Student: The target is ribosomal protein S18 acetylase RimI from Arthrobacter.
Target sequence: MTFTLRTATPEDAETLPRLHLAAWKESYGHLLPKEFFETREATMDESVERHRKALAGAYQPVLAHDNAGELVGMAFAAPSRDDDAPCSLELQMIYALRRVHGTGVGQALLDAVIGKDEAYLWVLEDNPRAQAFYRRNGFVPDGRRELLPPEWEELPEIRMVRPAVGG
Starting nanobody (the binder), numbered sequentially along the chain: QVQLQESGGGLVQPGGSLRLSCTASESSSRILSMGWYRQISGKERELVARIETGSDDTDYSDSVKGRFTITRDNTKNTVYLQMNSLKRGDTAVYYCNAWRIRSIGIYDIWGQGTQVTVSS

Predicted complex (target, then binder):
């Protein structure tokens, strides 16, 4: 499969939150109530505006598009200033639609946002596919665990950390 | 888990000033933007002012431009709203808001609200 990567702009505010909702349905549909998804569909205009503003600022994820020009994945990393952060770079998000799993899109997105750097991330405890991808990329759990907010059913996340590659 | 703590509301005469503050309980690396919304009695919540945590770019509603100023203290995960030349129409509950990013995407966090009353 062929895909292209580029940095998002505010013009991507219409498609990016729709990608998120689609990816959440695929990955988390069995973990979250139907009402969660219905609410976010009903308030999509608010999400689009939030994304447009964020994309005009520091939030500039890398996007993956397929040959037809459809958005199929994204990733975002940023410096962390958390006192308890295990390192300075956090992979904050990475998503790809199921139809592009196993095509190299996820790997290309990861490499584009963290390169060979030491990094950490949070991942749902009940997401074995994502965890397997991270383990293949050198991430291991570091023992930290936190709950998501009540709006996300307090689903647990674990933290995973990797050293710089080649170091 | 992330909480926003507002303070600084109260009763003030028309033409007076108040300064609101809002502190996030978590590092600003996960907070993309912070701002203030207000709910005037009988109306929907509306934007007042917003500041981006990376660039410090600001955005104001037309009704407050020139009177209100939002600023950020990078070291304390805190934003301030200086409200000058207050009018009776500014009476509302003011809510701190943050756009937070985590593995699950960008979402809103809201404070409990603080009452500002402009009356004489």
């Amino acid at each position: 499969m062929t895909f292209t990567l580029r940095t998002a702009t505010p013009e991507d505010a219409e498609t990016l939150p729709r990608l998120h909702l689609a990816a959440w349905k695929e990955s988390y549909g069995h973990l979250l109530p139907k009402e969660f998804f219905e609410t976010r569909e009903a308030t999509m205009d608010e999400s689009v505006e939030r994304h447009r503003k964020a994309l005009a600022g520091a939030y500039q994820p890398v996007l993956a598009h397929d040959n037809a020009g459809e958005l199929v994945g994204m990733a975002f990393a940023a410096p962390s200033r958390d006192d308890d952060a295990p390192c300075s770079l956090e992979l904050q998000m990475i998503y790809a639609l199921r139809r592009v799993h196993g095509t190299g899109v996820g790997q290309a997105l990861l490499d584009a946002v963290i390169g060979k750097d030491e990094a950490y991330l949070w991942v749902l405890e009940d997401n074995p596919r994502a965890q397997a991808f991270y383990r293949r990329n050198g991430f291991v759990p570091d023992g930290r665990r936190e709950l998501l907010p009540p709006e996300w059913e307090e689903l647990p996340e674990i933290r995973m950390v990797r050293p710089a590659v080649g170091g | 888990q992330v909480q926003l703590q507002e303070s600084g509301g109260g009763l003030v005469q028309p033409g007076g000033s108040l300064r609101l503050s809002c502190t996030a309980s978590e590092s600003s690396s996960r907070i993309l933007s912070m701002g203030w919304y207000r709910q005037i009695s009988g109306k929907e919540r509306e934007l007042v002012a917003r500041i981006e945590t990376g660039s410090d770019d600001t955005d104001y509603s037309d009704s407050v431009k020139g009177r209100f100023t939002i600023t950020r203290d990078n070291t304390k995960n805190t934003v301030y709203l200086q409200m000058n030349s207050l009018k009776r129409g500014d009476t509302a509950v003011y809510y701190c808001n943050a756009w937070r990013i985590r593995s699950i995407g960008i979402y809103d966090i809201w404070g409990q609200g603080t009452q500002v009353t402009v009356s004489s």

Tutor: Both the structures and the binding outcomes here are computed by a model; nothing has been measured in a laboratory.

Student: Round 1 is Asp57Ser, in the binder's CDR2. Asp57 has no steady contact with the target. What does the mutation do?

Tutor: Predicted binding is unchanged, so the starting design remains the incumbent. Ser57 has no steady contact either. Swapping a charged side chain for a small polar one probably matters little where neither reaches the target.

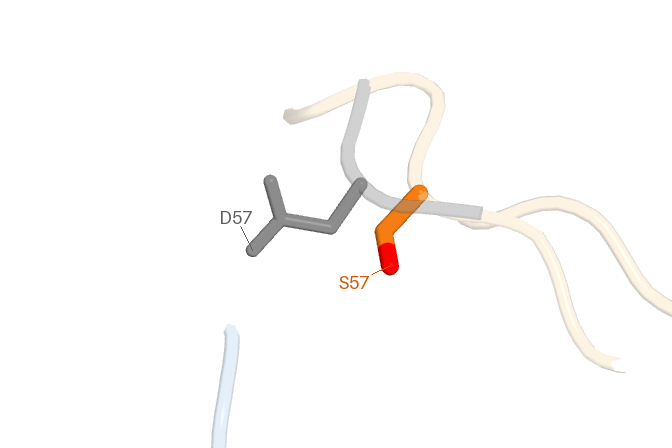
Asp57Ser in close-up, with the old side chain gray and the new one orange; target residues would be blue, but none is close enough to be drawn. Dashes in these pictures mark polar contacts in a single prediction; some don't hold up in repeat predictions, and the text doesn't count them.

Student: Round 2 changes four CDR3 residues: Trp99Tyr, Ser103Tyr, Gly105Ser and Asp108Tyr. Trp99 sits against the target's Arg50 and Lys53, and Gly105 only grazes Met93. Ser103 hydrogen-bonds to Glu157, while its backbone bonds to Gln92 and Tyr95. Asp108 forms a salt bridge with Arg50. How does the set fare?

Tutor: It is predicted to be strongly damaging, and the incumbent stays. The model cannot place any of the four new side chains reliably, so there are no new contacts to interpret. Losing the negative charge opposite Arg50 may contribute, but the four mutations cannot be separated.

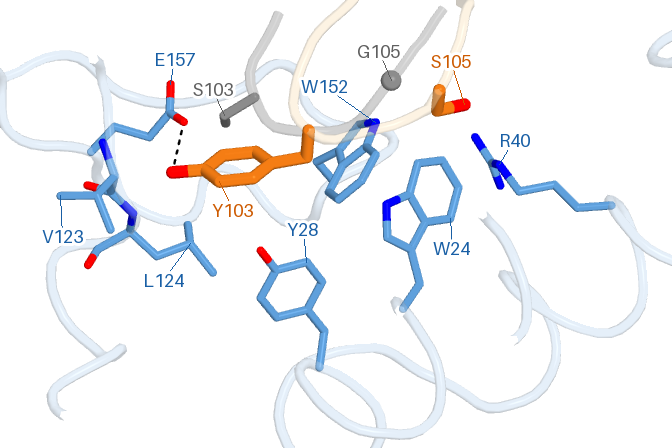
Ser103Tyr and Gly105Ser in close-up, near target residues including Trp24, Tyr28, Trp152 and Glu157.

Student: Round 3 is a single mutation, Ile106Phe, in CDR3. Ile106 rests against the target's Arg50, His51 and Tyr59. Does a ring suit this spot?

Tutor: The design is predicted to bind better and becomes the new incumbent. Phe106 now lies against His20, Trp24, His51, Tyr59 and Met93, and its backbone hydrogen-bonds to Trp152. The likely reason is that a larger, aromatic side chain covers more of this largely aromatic patch.

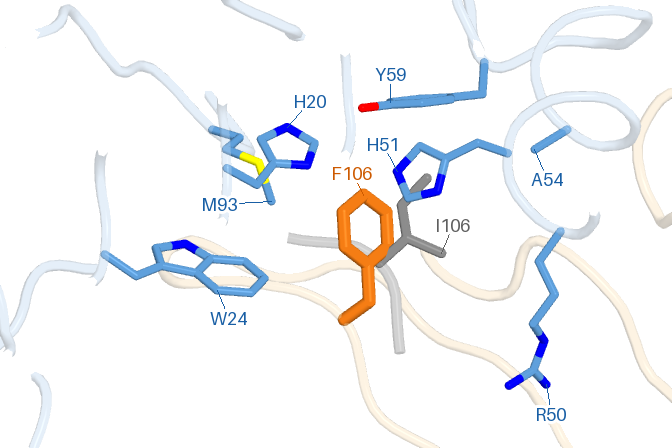
Ile106Phe in close-up, with target residues including His20, Trp24, His51, Tyr59 and Met93.

Student: Round 4 combines Glu26His in CDR1 with Ile101Met, Ile104Val and Gly105Asn in CDR3. Glu26 sits near the target's Asp82, a like charge. Ile101 touches Tyr59 and Met93. Ile104 lies against Tyr28, Leu124, Leu148 and Trp152, with backbone hydrogen bonds to Trp24 and Tyr95. Gly105 makes only slight contact. What happens?

Tutor: The combination is predicted to bind worse, so the incumbent keeps Phe106 and none of these four. His26 has no steady contact, and Met101 gains Phe76. Val104 keeps only Tyr28 and the backbone bond to Tyr95, while Asn105 now presses against Trp152. Phe106 also loses its backbone bond to Trp152. Those lost contacts may explain the drop, but no single mutation can be blamed.

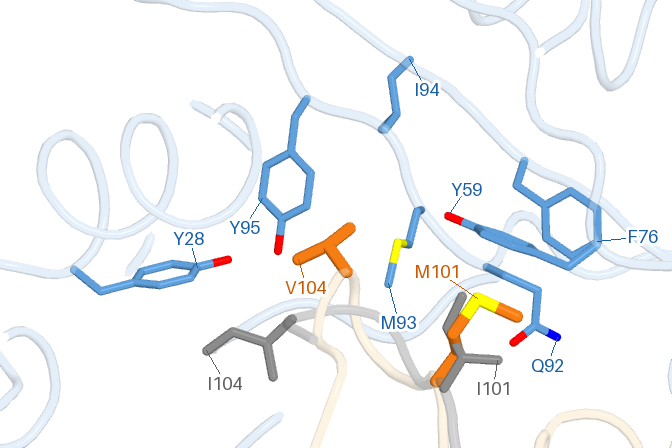
Ile104Val and Ile101Met in close-up, with target residues including Tyr28, Tyr59, Phe76, Met93 and Tyr95.

Student: Round 5 is Arg30Lys, in CDR1. Arg30 forms salt bridges with the target's Asp82 and Glu90. Is lysine an adequate substitute?

Tutor: It is predicted to be tolerated, with no real change, and the incumbent stands. Lys30 keeps both salt bridges, presumably because it carries the same positive charge.

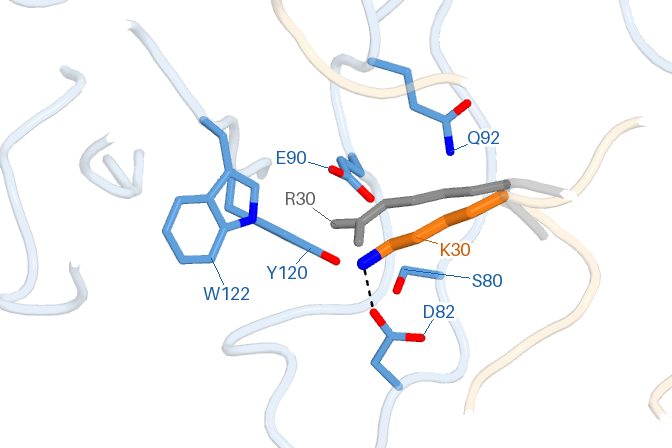
Arg30Lys in close-up, with target residues including Asp82, Glu90, Gln92 and Trp122.

Student: Round 6 makes Arg30Thr, Arg102Ser, Ile104Val and Asp108Glu together. Arg30 has the salt bridges just described. Arg102 pairs with the target's Glu146 and Glu157 and lies against Trp122. Ile104 holds its nonpolar patch, and Asp108 pairs with Arg50. Can the interface absorb all that?

Tutor: Predicted binding is unchanged, and the incumbent stays. Thr30 and Ser102 make only glancing contact, so their salt bridges are gone. Val104 keeps all of isoleucine's contacts this time. Glu108 still pairs with Arg50, and its backbone bonds to Glu151. The contacts do not explain why losing two positive charges costs nothing overall.

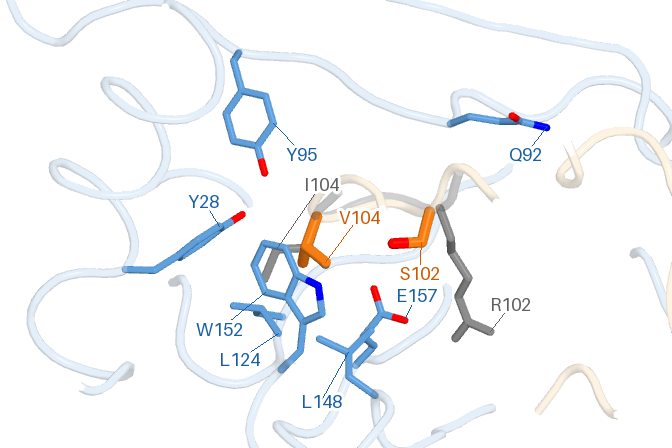
Ile104Val and Arg102Ser in close-up, with target residues including Tyr28, Tyr95, Leu148, Trp152 and Glu157.

Student: Round 7 is Glu52Asp, in CDR2. Glu52 lies against the target's Lys53. Does the shorter acid matter?

Tutor: The mutation is computed to be neutral, and the incumbent is kept. Asp52 only skims Lys53, Ala54 and Gly57, while the binder's Tyr37 gains a hydrogen bond to Glu46. The charge is the same but the side chain is shorter, so the original contact probably contributed little.

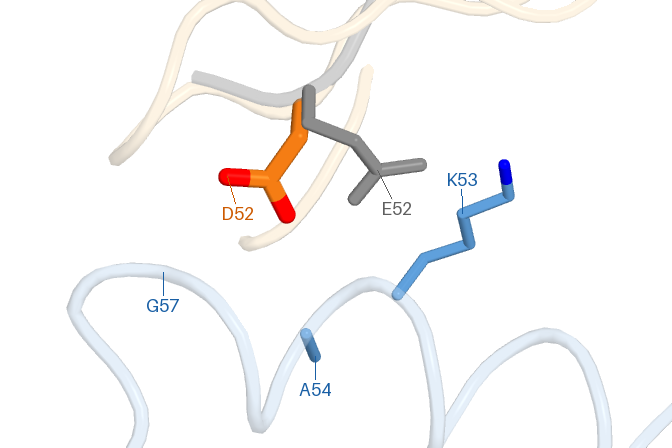
Glu52Asp in close-up, with the target's Lys53, Ala54 and Gly57.

Student: Round 8 is Ile104Pro, in CDR3. Ile104 still lies against the target's Tyr28, Leu124, Leu148 and Trp152, with backbone bonds to Trp24 and Tyr95. What does proline do here?

Tutor: Predicted binding is improved, so Pro104 joins Phe106 in the new incumbent. Both backbone bonds remain, as do the contacts with Tyr28, Leu148 and Trp152; only Leu124 is lost. Nearby, Ser103 gains a hydrogen bond to the backbone of Trp122. Proline stays nonpolar, which fits this patch, but the contacts do not clearly show why it surpasses isoleucine.

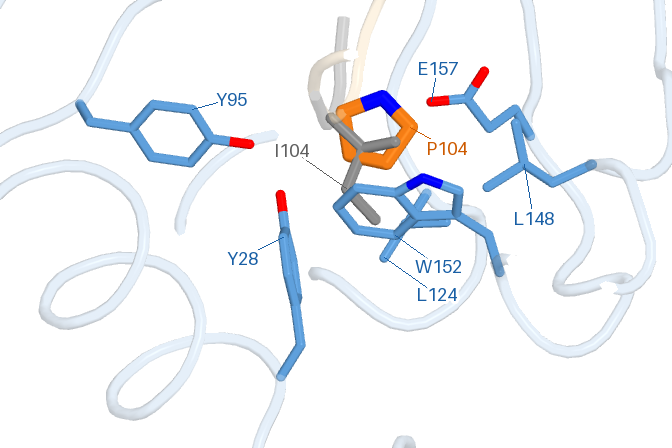
Ile104Pro in close-up, with target residues including Tyr28, Tyr95, Leu124, Leu148 and Trp152.

Student: Round 9 tries Arg30Lys again, now on the Pro104 design. Arg30 pairs with the target's Asp82 and Glu90 and also hydrogen-bonds to Tyr120. Does the new background alter the answer?

Tutor: No: lysine is again predicted to be tolerated without gain, and the incumbent remains. Lys30 loses the bond to Tyr120 but keeps both salt bridges. The retained positive charge is the likely reason.

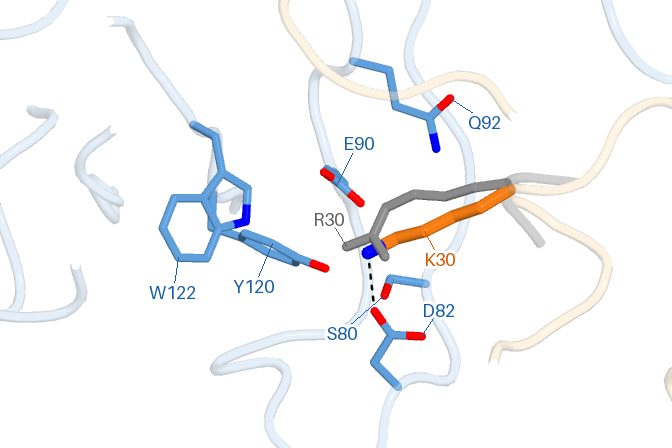
Arg30Lys in the Pro104 design, in close-up with target residues including Asp82, Glu90, Gln92 and Tyr120.

Student: Round 10 brings back Arg30Lys and Asp57Ser, and adds Arg100Ala and Tyr107Ile in CDR3. Neither Asp57 nor Arg100 has a steady contact. Tyr107 lies against the target's Pro149 and Trp152. What is the verdict?

Tutor: The four together are computed to be favorable, and all are carried into the new incumbent. Lys30 keeps its salt bridges and also touches Gln92. Ser57 and Ala100 remain without steady contacts, while Ile107 meets Pro149 and Glu151. Arg102 gains a hydrogen bond to the backbone of Leu147, though Ser103 loses its backbone bond to Gln92. Arg30Lys and Asp57Ser each made no difference alone, so the gain may involve Arg100Ala, Tyr107Ile or the combination; the predictions do not say which.

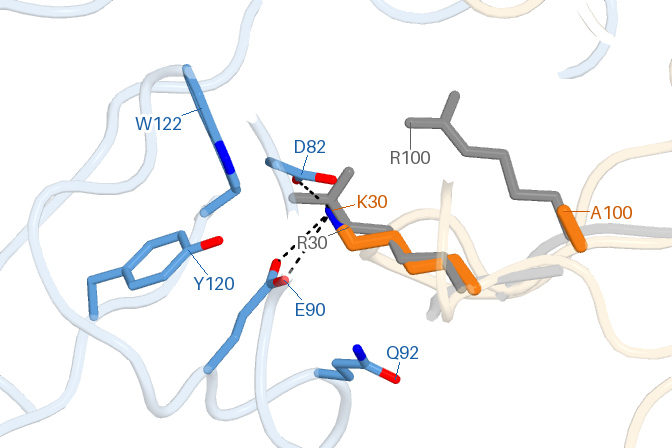
Arg30Lys and Arg100Ala in close-up, with target residues including Asp82, Glu90, Gln92 and Trp122.

Student: Round 11 changes CDR3 at four places: Ile101Thr, Ser103Lys, Phe106Trp and Asp108Asn. Ile101 touches the target's Tyr59, Phe76, Gln92 and Met93. Ser103 bonds to Glu157 and the backbone of Trp122. Phe106 fills its aromatic patch, and Asp108 pairs with Arg50. How does this land?

Tutor: It is predicted to bind far worse, so the incumbent is untouched. Thr101 reaches only Met93, and Lys103 lies against Trp122 without either hydrogen bond. Trp106 keeps most of phenylalanine's contacts but not Tyr59. Asn108 has a hydrogen bond to Arg50 in place of the salt bridge. The smaller, more polar Thr101 covers less nonpolar surface, which may be part of the loss, but the group cannot be untangled.

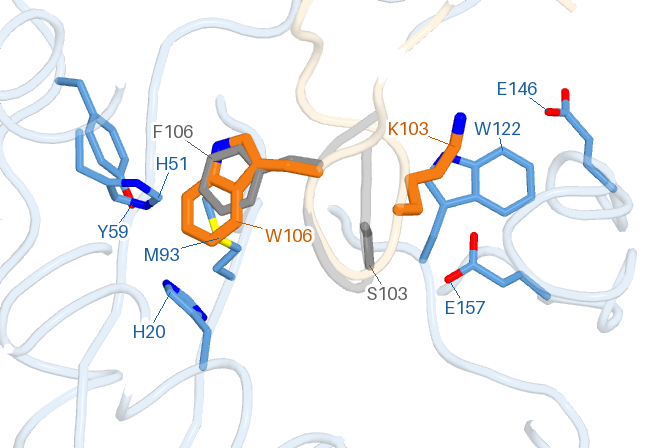
Phe106Trp and Ser103Lys in close-up, with target residues including His20, His51, Met93, Trp122 and Glu157.

Student: Round 12 is Phe106Tyr alone. Phe106 lies against the target's His20, Trp24, His51, Tyr59 and Met93. Does an added hydroxyl help?

Tutor: Predicted binding stays level, and the incumbent retains phenylalanine. Tyr106 loses Trp24 but gains hydrogen bonds to His51 and Tyr59, and its backbone still bonds to Trp152. The new polar contacts may offset the lost one, with the aromatic ring preserved.

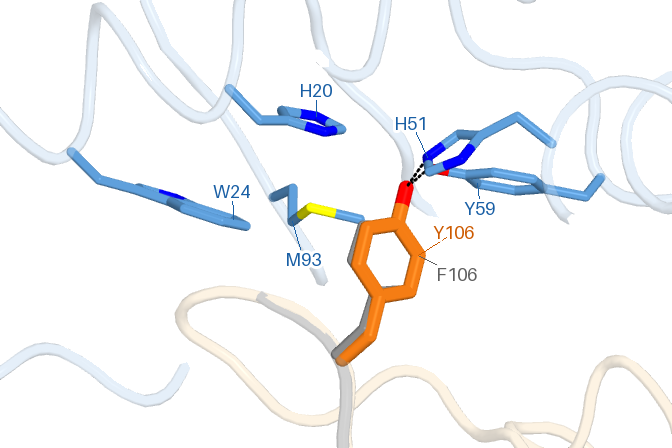
Phe106Tyr in close-up, with the target's His20, Trp24, His51, Tyr59 and Met93.

Student: Round 13 is Ser28Trp, in CDR1, where Ser28 has no steady contact. Can a large side chain find something to hold?

Tutor: Not much: the mutation is predicted to be tolerated, with no gain, and the incumbent holds. Trp28 merely brushes the target's Arg81, and Lys30 loses its contact with Gln92. Size alone probably adds little where so little surface is within reach.

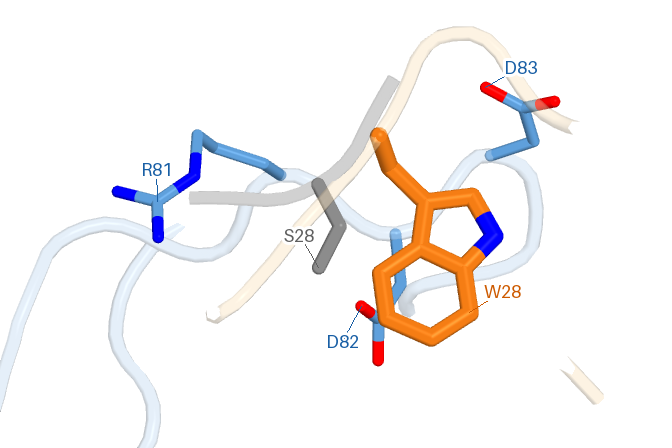
Ser28Trp in close-up, with the target's Arg81, Asp82 and Asp83.

Student: Round 14 pairs Ser29Tyr and Leu32Ser in CDR1 with Ile101Arg and Ser103Leu in CDR3. Ser29 bonds to the backbone of the target's Pro79, and Leu32 touches Tyr59. Ile101 sits in its mostly nonpolar patch, and Ser103 bonds to Glu157 and the backbone of Trp122. What follows?

Tutor: The set is computed to be highly unfavorable, and the incumbent stays. Tyr29 and Ser32 make only faint contact. Arg101 still meets Tyr59, Phe76 and Met93 and bonds to Gln92, but Leu103 only rests on Trp122. Lys30 loses both salt bridges. Leucine's side chain cannot replace serine's hydrogen bonds, a plausible part of the loss, though the mutations came together.

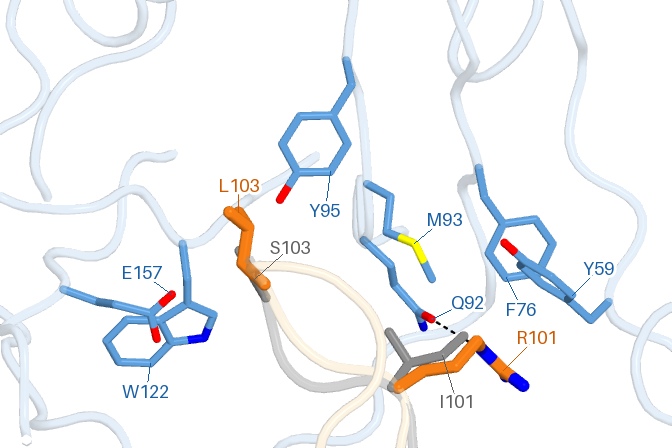
Ser103Leu and Ile101Arg in close-up, with target residues including Tyr59, Phe76, Gln92, Trp122 and Glu157.

Student: Round 15 combines Ser27Arg in CDR1 with Gly105Arg, Phe106Gly and Ile107Val in CDR3. Ser27 and Gly105 make slight contact at most. Phe106 fills the aromatic patch, and Ile107 touches the target's Pro149 and Glu151. What is predicted?

Tutor: A large loss of predicted binding, so the incumbent is unchanged. The model gives no dependable placement for any of the four new residues. Glycine has no side chain to cover the patch Phe106 occupied, which likely hurts, but the other mutations may share the cause.

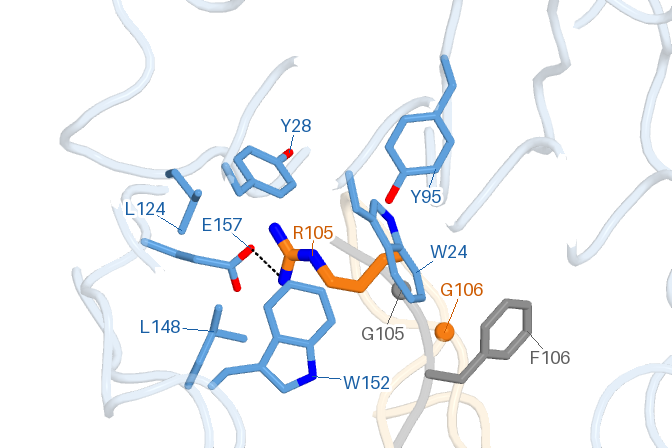
Gly105Arg and Phe106Gly in close-up, with target residues including Trp24, Tyr28, Leu148 and Trp152.

Student: Round 16 is Pro104Asn alone. Pro104 lies against the target's Tyr28, Leu148 and Trp152, with backbone bonds to Trp24 and Tyr95. Can a polar residue work here?

Tutor: Predicted binding is reduced, and the incumbent keeps proline. Asn104 retains the backbone bonds and adds a side-chain bond to the backbone of Ile94, but it shifts to Met93 and Tyr95, leaving the old patch. Ser103 also loses its bond to Trp122. A polar side chain is probably a poorer match for this nonpolar surface.

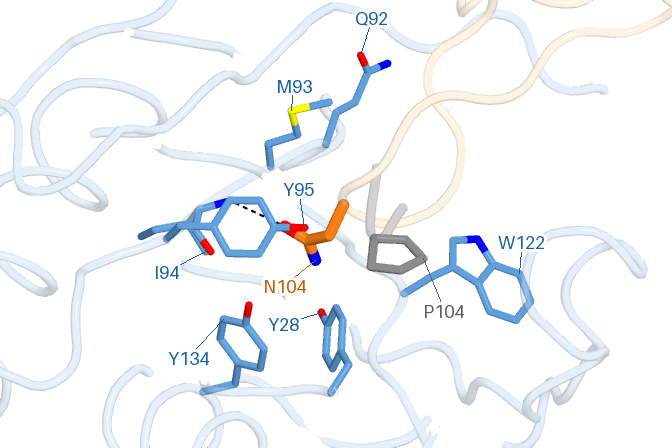
Pro104Asn in close-up, with target residues including Tyr28, Met93, Ile94 and Tyr95.

Student: Round 17 makes Ser28Thr, Ser55Thr, Gly105Ser and Asp108Glu. Ser28 and Ser55 have no steady contacts, and Gly105 has only slight ones. Asp108 pairs with the target's Arg50, and its backbone bonds to Glu151. Do these modest changes matter?

Tutor: Together they are predicted to be severely damaging, and the incumbent stands. Thr28 now contacts Asp82, Thr55 meets Ala56, and Ser105 presses against Trp24 and Trp152. Glu108 keeps the salt bridge but loses the backbone bond. Lys30 loses its pairing with Asp82, and Ser103 its bond to Glu157. Those lost polar contacts may matter, but they hardly account for so large a drop.

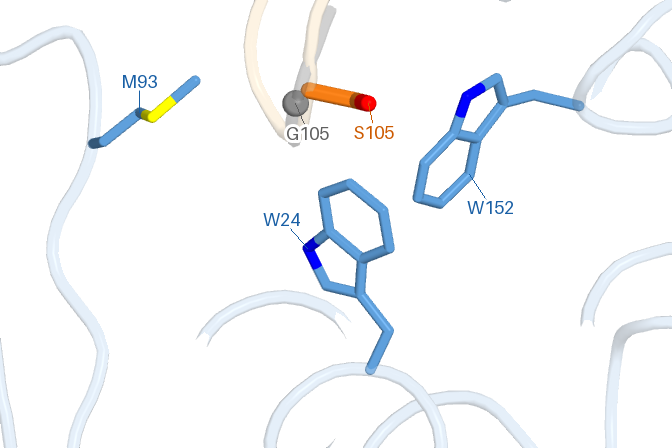
Gly105Ser in close-up, with the target's Trp24, Met93 and Trp152.

Student: Which design finishes as the best?

Tutor: The one from round 10, carrying Arg30Lys, Asp57Ser, Arg100Ala, Ile104Pro, Ile106Phe and Tyr107Ile. It is predicted to bind far better than the starting design.
Final nanobody: QVQLQESGGGLVQPGGSLRLSCTASESSSKILSMGWYRQISGKERELVARIETGSDSTDYSDSVKGRFTITRDNTKNTVYLQMNSLKRGDTAVYYCNAWAIRSPGFIDIWGQGTQVTVSS

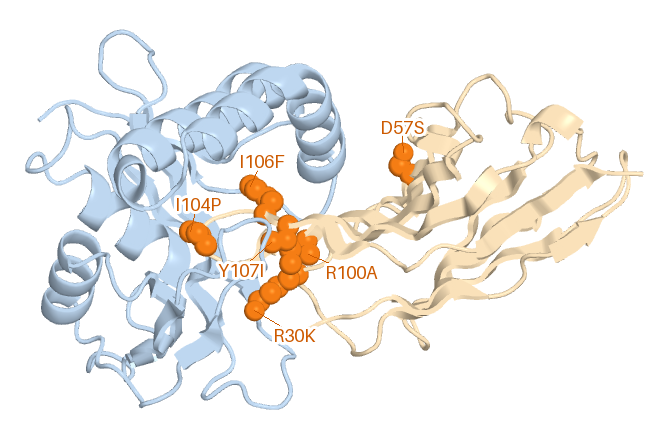
The whole final complex, with the target pale blue, the binder pale orange, and the side chains that differ from the start shown as orange spheres.

Student: What, then, does this target want from a binder?

Tutor: The predictions favor a CDR3 that covers the target's nonpolar, aromatic surface, with charged residues around it. Position 106 wants an aromatic ring: phenylalanine improves on isoleucine and tyrosine matches it, while tryptophan and glycine appear only in failing groups. Position 104 wants a nonpolar side chain. Proline is best, and asparagine, tested alone, is worse.

Other preferences are less certain, because the mutations came in groups. Ile101 suits the patch around Tyr59, Phe76 and Met93; methionine, threonine and arginine there all belong to losing sets. Ser103 seems best left small and able to hydrogen-bond, since tyrosine, lysine and leucine all accompany large losses. Gly105 also looks worth keeping, as every set replacing it does worse. At 108, an acid facing the target's Arg50 is the sensible choice, though glutamate has mixed results.

At position 30, a positive charge suits Asp82 and Glu90, and lysine serves as well as arginine. Yet one set without the positive charges at 30 and 102 holds level, so they may not be essential. Positions 28, 52 and 57 offer little: their single mutations change nothing. What to avoid, then, is polarity at 104, losing the ring at 106, and bulk at 103 or 105, with the last two still awaiting single-mutation tests.